# Tuning a minibinder against the Smittium phosphatase Ibp1

The starting design was a 65-residue minibinder with two helices, both laid against its target, the dual specificity phosphatase Ibp1 from Smittium. Every structure and every effect on binding described here was computed rather than measured.

Target sequence: MNFTRITAAELGKLIKDPTKKSGTDYLVVDVRDSDYEGGHIPGALNVPSYEMRDRVDGLAKELSDVPILVFHCALSQVRGPKSARIYSEYVYNVIQSNNKSFENYAPKLREQQISVLTGGFSSWYNQFKNDPEMLEDIDHDLWS

Starting binder: QRRRRRFTEEAREILKLMIKFMKWLDELELRLEENGGGDSELTELLRRLREEIYEIFKEYFYGFI

In silico complex, binder last:
């Protein structure tokens, strides 16, 4: 279990930092499925948690240059932590085994910080429901 | 500035129920994990159920319109 937790307020400061760019300096990985359709955190990559085991090889390579990954689901009690665990254990295993297909990714993956957003999208919405820049594709009627 | 397809009133009502259902499933799965059932057949069934529900949702709301 190689992930930390981050609050909505802490992630909000990161996203509002004008020197940080989503997809480059951090990336939110939203592992919701049908409950994703009503709105999400700005710039989030959606990977439903049931796809994580099948996609983790590609994601580790694609996201290796992003120093901060923040996983979450609706409440970050089940799907979010489980997905973060799958990803972090996969990364740990390919580094420890000296997997040759990950040779060029390993230095950055070793330094990558993996976090779970405490309280998930529910906490995010409660924190930022009145801040339109912190919500994308939002339908407020769904969350009221 | 992204824009997304606005849901019809009927679709929104269905999505509200699905969001509540997903939260209920999360709470159920958490309870199972707290009681030692985190790798159970029920947990695997819940995973498949979420996938099937989402595939049907996408067909109903995006594939037909």
């Amino acid at each position: 279990m190689n992930f930390t937790r981050i609050t909505a307020a802490e992630l909000g400061k990161l996203i509002k930092d004008p020197t940080k760019k989503s997809g480059t300096d951090y990336l939110v990985v939203d592992v919701r499925d049908s409950d994703y359709e009503g709105g999400h955190i700005p710039g989030a990559l959606n990977v439903p948690s049931y796809e994580m085991r099948d996609r983790v090889d590609g994601l580790a390579k694609e996201l290796s240059d992003v120093p901060i990954l923040v996983f979450h689901c609706a409440l970050s009690q089940v799907r979010g932590p489980k997905s973060a665990r799958i990803y972090s254990e996969y990364v740990y295993n390919v580094i420890q085994s000296n997997n040759k297909s990950f040779e060029n990714y390993a230095p950055k993956l070793r330094e990558q910080q993996i976090s779970v957003l405490t309280g998930g999208f529910s906490s995010w919405y409660n924190q930022f429901k009145n801040d339109p820049e912190m919500l994308e594709d939002i339908d407020h009627d769904l969350w009221s | 500035q992204r824009r997304r397809r606005r849901f019809t009133e009927e679709a929104r009502e269905i999505l509200k129920l699905m969001i509540k259902f997903m939260k209920w499933l999360d709470e159920l799965e958490l309870r199972l994990e707290e009681n030692g059932g985190g790798d159970s057949e029920l947990t695997e069934l819940l995973r498949r159920l979420r996938e099937e529900i989402y595939e049907i949702f996408k067909e109903y709301f995006y594939g037909f319109i």

The binder's first helix set Leu15, Lys16 and Ile19 against the target's Leu142, while Asp26, Glu29 and Glu33 formed salt bridges with the target's Arg79 or Lys82. On the second helix, Tyr54 and Phe57 faced an acidic target loop running from Asp33 to Glu37. Each mutant was compared with the baseline, the best design up to that point.

## F7L/K16F

F7L/K16F was a poorer predicted binder. Leu7 packed on the target's Asp139, which Phe7 had only grazed, and Phe16 rested on the target's Leu142 as Lys16 had. Removing a positive charge near an acidic surface may have hurt, but neither substitution was tested alone.

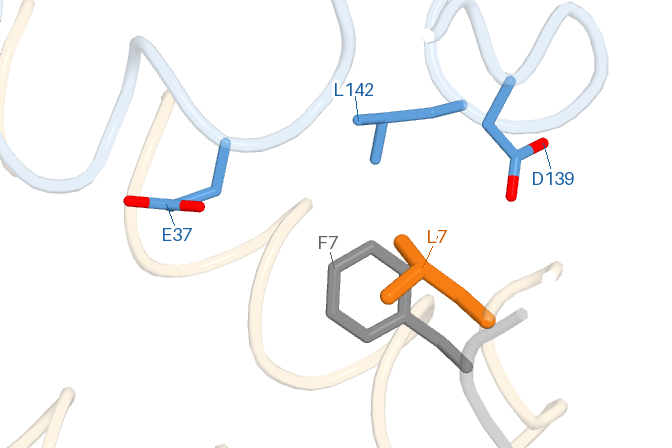
F7L beside the target's Glu37, Asp139 and Leu142, with the old side chain in gray, the new one in orange and target residues in blue. Throughout, dashed lines are the polar contacts of just the one model drawn; a bond that most other predictions lack is treated as absent in the text.

## Y54D/F57M

Y54D/F57M was predicted to be strongly deleterious. Both original rings had leaned on the target's Glu37, with Tyr54 also hydrogen bonding to it and covering the target's Asp33 and Ser34. The mutant had no reliable placement, so its contacts could not show which substitution was responsible.

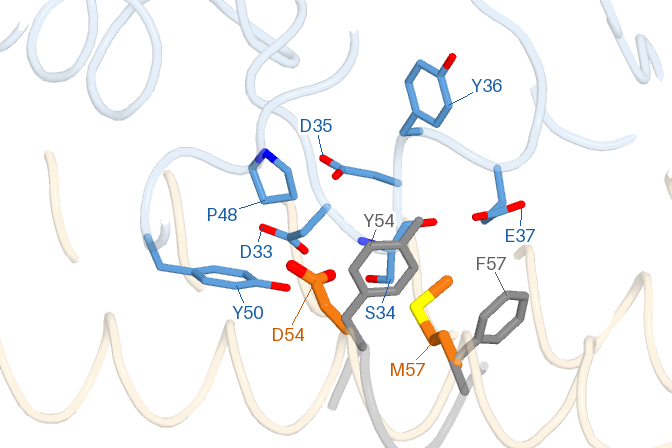
Y54D/F57M overlaid on the earlier design's pose, near the target's Asp33, Ser34, Glu37 and Tyr50.

## K16F/E29W

K16F/E29W was far inferior by the score, and its position on the target was uncertain. Besides replacing the lysine that touched the target's Leu142, it removed Glu29, which had packed on the target's Val78 and paired with Lys82. Tryptophan cannot make that salt bridge, one possible reason for the drop.

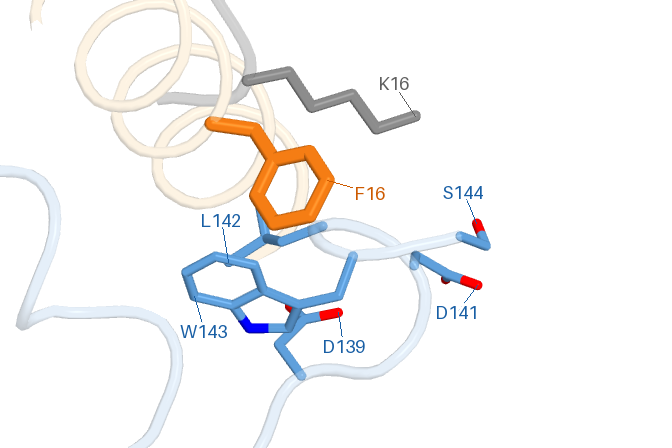
K16F overlaid on the earlier design's pose, by the target's Asp141, Leu142 and Trp143.

## L30F/E33Y

L30F/E33Y was predicted to bind much more weakly. Phe30 kept the leucine's contacts with the target's Gln77 and Val78. Tyr33 also reached Val78, but offered the target's Lys82 a hydrogen bond in place of a salt bridge, and the binder's Glu29 lost its bridge to that lysine too. This suggested that the patch preferred acidic partners to added aromatic bulk.

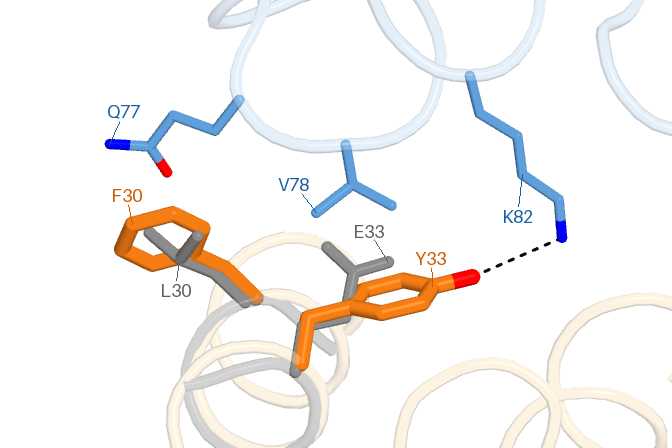
L30F/E33Y facing the target's Gln77, Val78 and Lys82.

## K16E/F57L

K16E/F57L was a far poorer predicted binder and yielded no dependable pose. Lys16 had sat on the target's Leu142, next to Asp141, where a glutamate could plausibly be repelled. The ring that packed on the target's Glu37 was removed at the same time, leaving the cause unresolved.

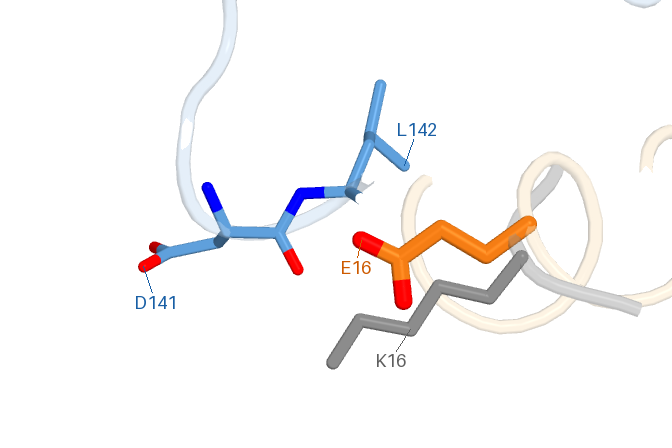
K16E overlaid on the earlier design's pose, near the target's Asp141 and Leu142.

## R50Q

On its own, R50Q was predicted to be highly deleterious. The binder's Arg50 had packed on the target's Tyr50 and Arg79, despite sharing the latter's positive charge. Glutamine removed that apparent repulsion, yet the mutant could not be placed with confidence. The long arginine side chain may have contributed more through packing than its charge cost.

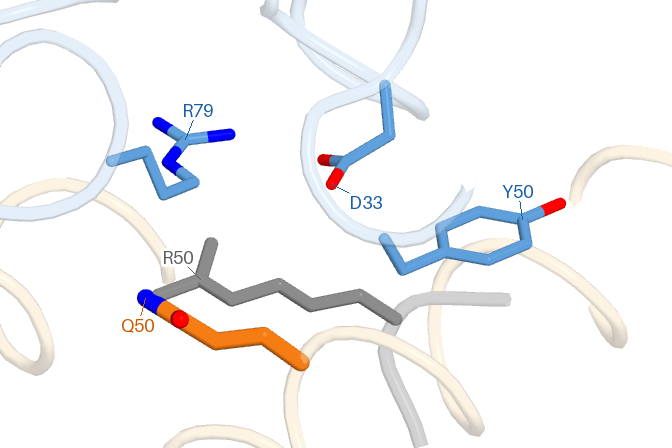
R50Q with the target's Asp33, Tyr50 and Arg79.

## I53L/Y54D

I53L/Y54D was a better predicted binder and became the baseline. Asp54 gave up the tyrosine's hydrogen bond to the target's Glu37 and formed new ones to the target's Tyr50 and Ser34 backbone, although it lay near the like-charged Asp33. Leu53 made no consistent contact, where isoleucine had brushed Ser34. Elsewhere, the binder's Met18 reached Ser34, and Arg5 bonded to the target's backbone at Glu37 and Ile138.

A short hydrogen-bond acceptor seemed to suit this spot. However, Y54D had fared badly alongside F57M, so its effect apparently depended on its neighbors.

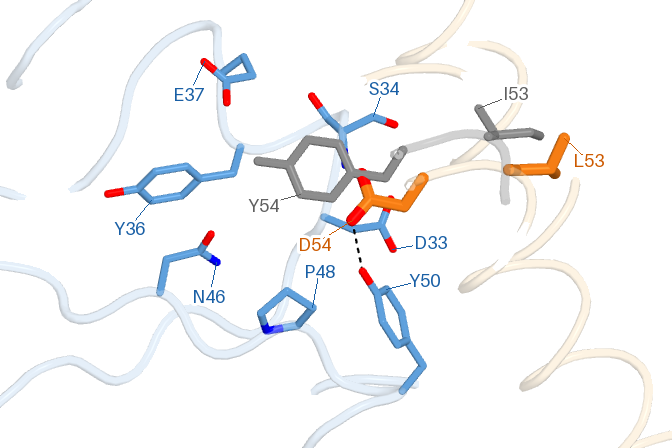
I53L/Y54D among the target's Asp33, Ser34, Glu37 and Tyr50.

## F57K

F57K was predicted to bind more tightly and was carried forward. Phenylalanine had simply packed on the target's Ser34 and Glu37. Lysine kept the Glu37 packing, added a salt bridge to it and hydrogen bonded to the target's Asp33 backbone. The binder's Asp54 also lost its close approach to the charge of Asp33. A flexible, positive side chain probably complemented this acidic loop better than a nonpolar ring.

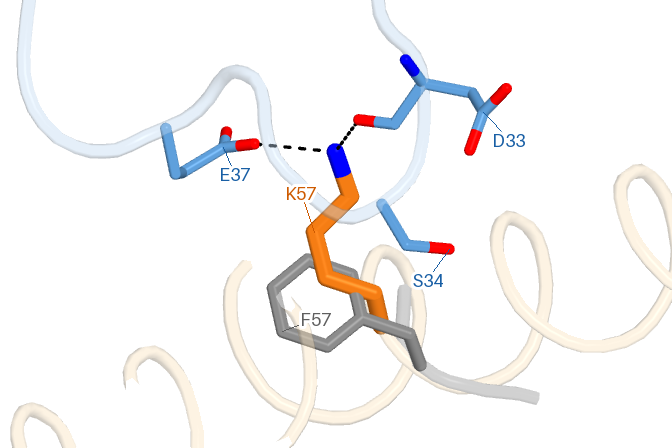
F57K against the target's Asp33, Ser34 and Glu37.

## K16R/M22A

K16R/M22A was superior by the score, and both substitutions joined the baseline. Arg16 exchanged the lysine's packing on the target's Leu142 for a hydrogen bond to the Asp141 backbone. Ala22 still touched the target's Asp35 but no longer Ser34, which the binder's Leu53 and Asp54 now packed against. The smaller residue may have let the loop settle closer, though the gain could have come from either change.

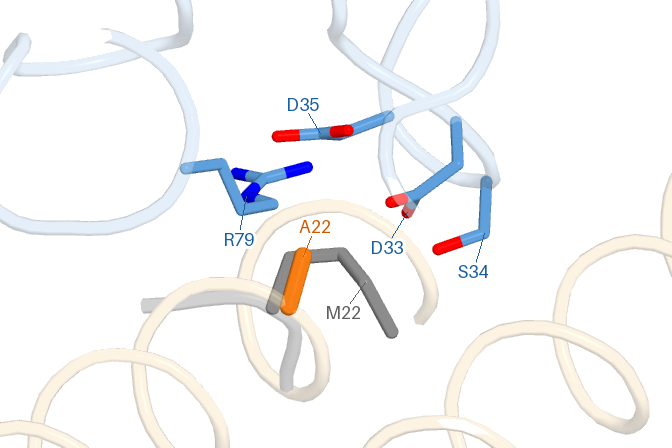
M22A near the target's Ser34, Asp35 and Arg79.

## D39E/E51K

D39E/E51K was predicted to be neutral, so the baseline stayed. Binder position 39, in the loop between the helices, made no lasting target contact with either acid. Lys51 packed on the target's Tyr50 just as glutamate had, suggesting that this contact cared little about charge.

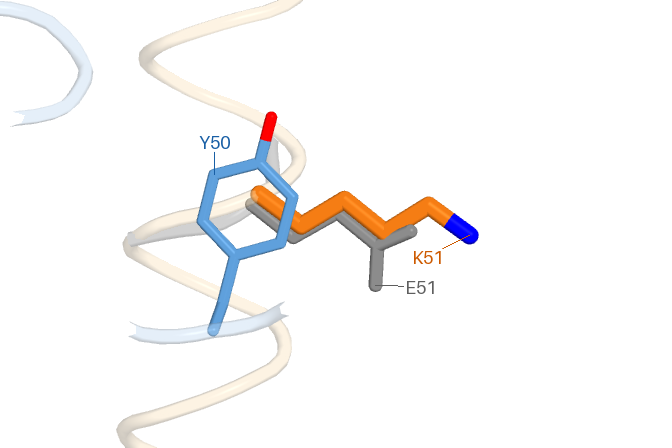
E51K beside the target's Tyr50.

## F21L/E27A

F21L/E27A left predicted binding about the same and was not kept. Both positions lay on the first helix, and neither engaged the target consistently before or after. Shrinking these side chains therefore removed no interface contact.

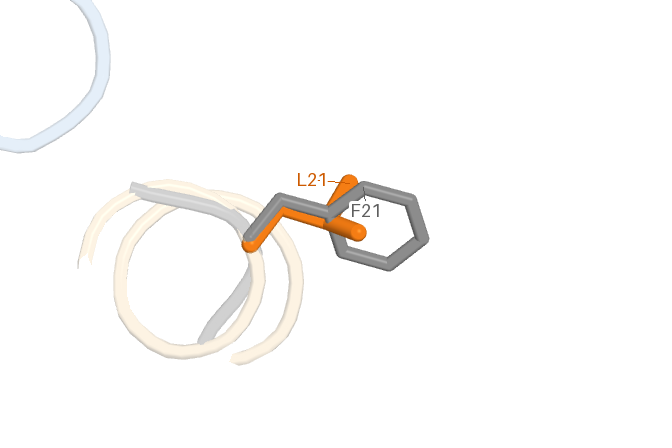
F21L, with no target residue near enough to be drawn.

## E51M/D54R

E51M/D54R was inferior by the score. Met51 maintained the packing on the target's Tyr50. Arg54 made a salt bridge with the target's Glu37 and hydrogen bonds to Asn46 and the Asp33 backbone, but lost the aspartate's bonds to Ser34 and Tyr50. The binder's Tyr62 also let go of Glu37, and Arg12 lost its bridge to the target's Asp141. The new contacts apparently did not make up for those displaced.

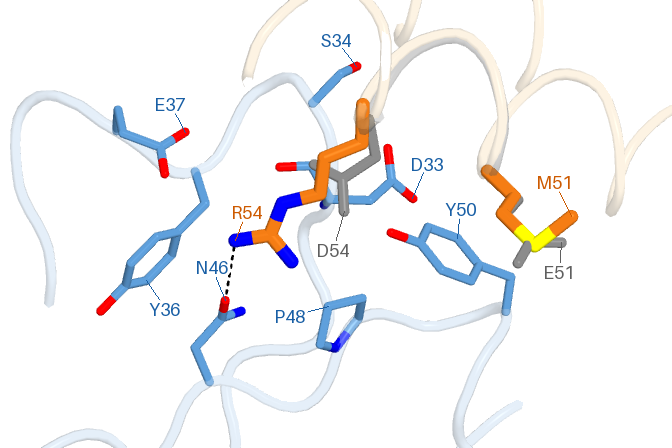
E51M/D54R near the target's Asp33, Ser34, Glu37, Asn46 and Tyr50.

## R4Y/K57T

With R4Y/K57T, predicted binding hardly moved, and the baseline was retained. Tyr4 packed on the target's Ile138 and His140, which arginine had only skimmed. Thr57 touched the target's Ser34 and lost the lysine's interactions, but the binder's Lys58 took over both the Glu37 salt bridge and the Asp33 backbone bond. That handover may explain why the substitution was tolerated.

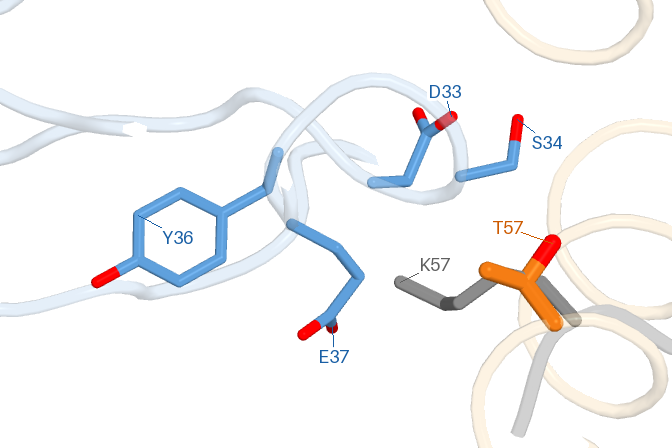
K57T facing the target's Asp33, Ser34 and Glu37.

## D39E/L46T

D39E/L46T was neither better nor poorer as a predicted binder and was set aside. Glu39 came just within reach of the target's Arg53, while binder position 46 had no stable target contact as leucine or threonine. The binder's Leu53 slipped off the target's Ser34 at no evident cost.

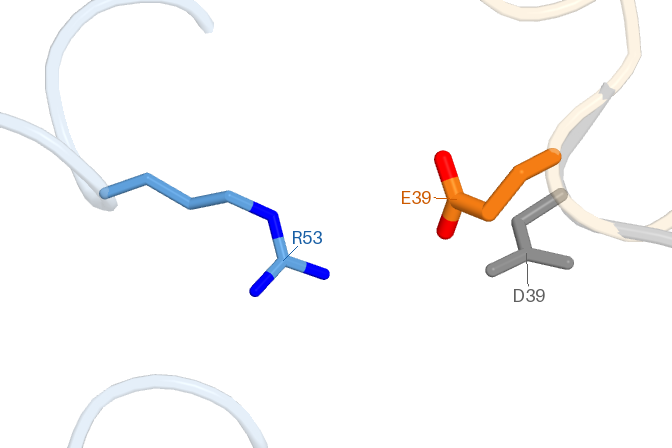
D39E near the target's Arg53.

## R50T

R50T was predicted to bind more weakly. Threonine packed on the target's Asp33 and Tyr50, abandoning the arginine's contact with the target's Arg79. As with glutamine, relieving the like-charge pairing did not help. Lost packing on Arg79 may have mattered, but the contacts did not fully explain the preference for arginine.

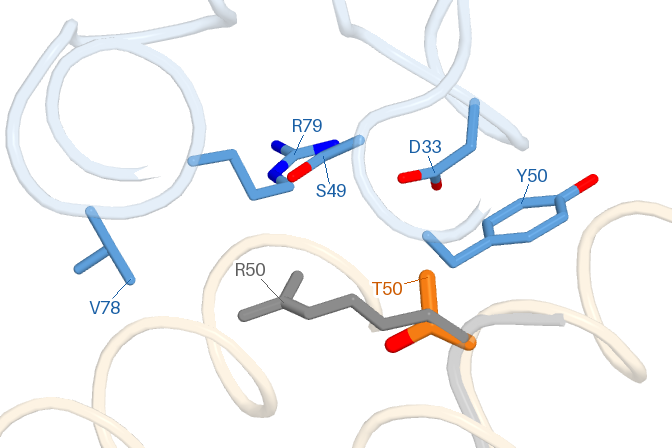
R50T among the target's Asp33, Tyr50 and Arg79.

## E29D/E51K

The predicted effect of E29D/E51K was negligible, and it was not adopted. Although shorter than glutamate, Asp29 preserved the packing on the target's Val78 and the salt bridge to Lys82. Lys51 again rested on the target's Tyr50. The binder's Glu33 gained bridges to the target's Lys82 and Arg85, with no net benefit.

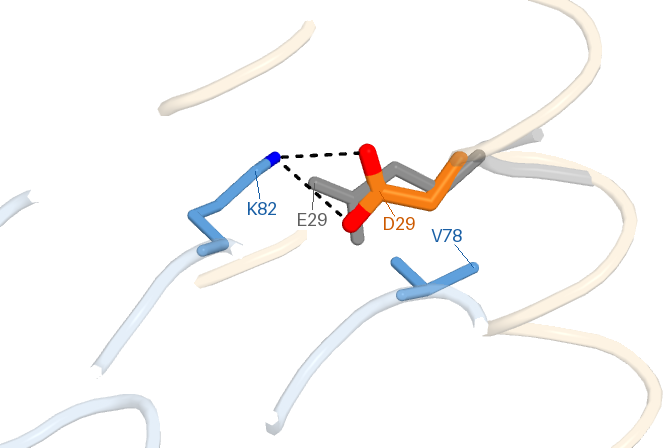
E29D beside the target's Val78 and Lys82.

## R5Y/E51M

R5Y/E51M was about level with the baseline by the score and did not replace it. Tyr5 still packed on the target's Asp137 but lacked the backbone hydrogen bond that Arg5 had made with Ile138. Met51 stayed on the target's Tyr50. Its tolerance here pointed to D54R as the likelier problem in E51M/D54R.

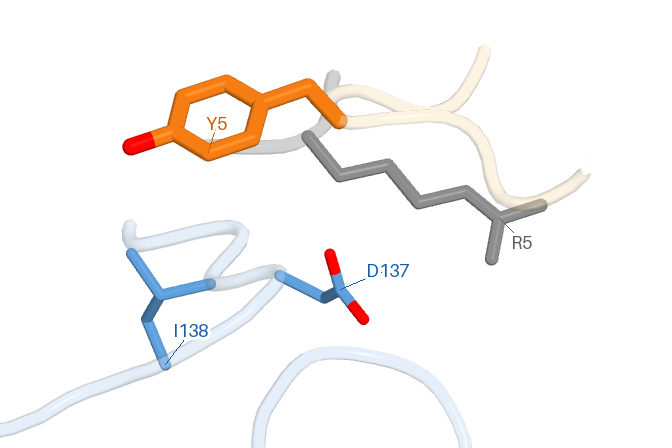
R5Y by the target's Asp137 and Ile138.

## E51K

E51K alone was predicted to be neutral, leaving the baseline in place. Glutamate and lysine both packed on the target's Tyr50, presumably through their hydrocarbon stems. This isolated reversal supported the idea that charge mattered little at that position.

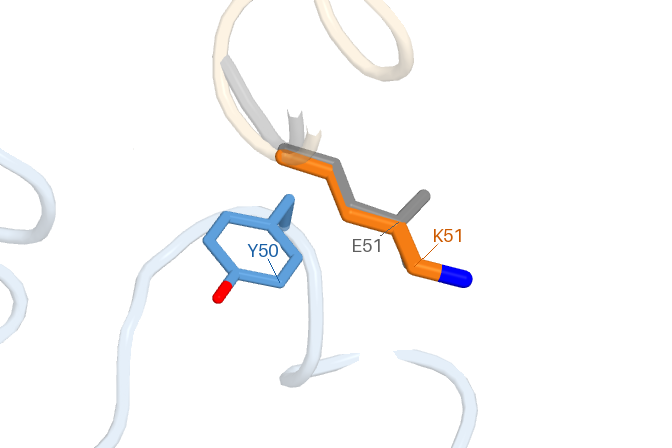
The single substitution E51K next to the target's Tyr50.

## R5I/D54L

R5I/D54L was predicted to be deleterious. Ile5 preserved the arginine's contacts with the target's Asp137 and Ile138. Leu54 packed on the target's Asp33 and Tyr50, but its nonpolar side chain could not hydrogen bond to Tyr50 or the Ser34 backbone. The binder's Lys57 also lost its bond to the Asp33 backbone. Disruption of this polar network was the likeliest cause.

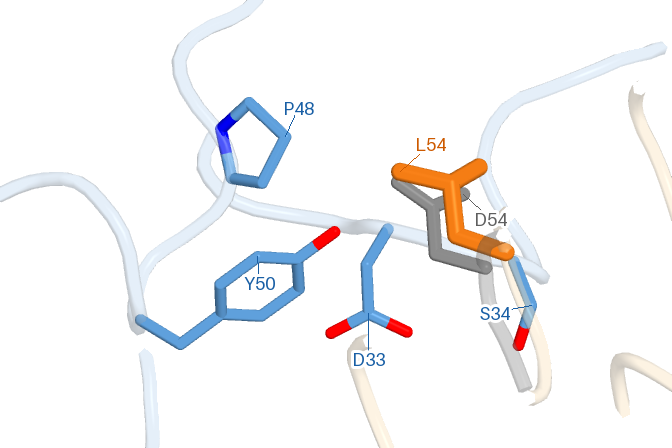
D54L against the target's Asp33, Ser34 and Tyr50.

## The resulting design

The best design combined K16R/M22A/I53L/Y54D/F57K. It was a far better predicted binder than the start, with a confidently modelled interface.

Final binder: QRRRRRFTEEAREILRLMIKFAKWLDELELRLEENGGGDSELTELLRRLREELDEIKKEYFYGFI

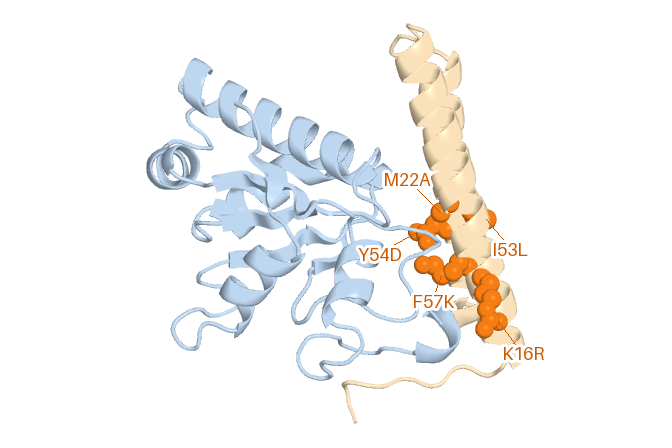
The whole final complex, with the target in pale blue, the binder in pale orange and side chains that differ from the start as orange spheres.

## What this target wants from a binder

The predictions favor a polar fit to the target's loop from Asp33 to Glu37. At binder position 54, that means aspartate, alongside Leu53, accepting hydrogen bonds from the target's Ser34 backbone and Tyr50. Mutants carrying arginine or leucine there fell behind. The target's Glu37 is best met by a lysine, supplied from binder position 57 or possibly 58, with Tyr62 adding a hydrogen bond.

On the first helix, the favored design keeps nonpolar Leu15 and Ile19 against the target's Leu142, and positive Arg12 and Arg16 near the target's Asp139 and Asp141. Small Ala22 sits against the target's Asp35, though its benefit was never separated from that of Arg16. Acids at binder positions 26 and 29 pair with the target's Arg79 and Lys82.

The predictions argue against replacing the binder's Arg50 just to relieve its like-charge contact. Aromatics at binder positions 16, 29, 30 and 33, or an acid at 16, also look risky, although all were tested in double mutants. Binder positions 21, 27, 39, 46 and 51 tolerated the substitutions tried but offered no predicted gain.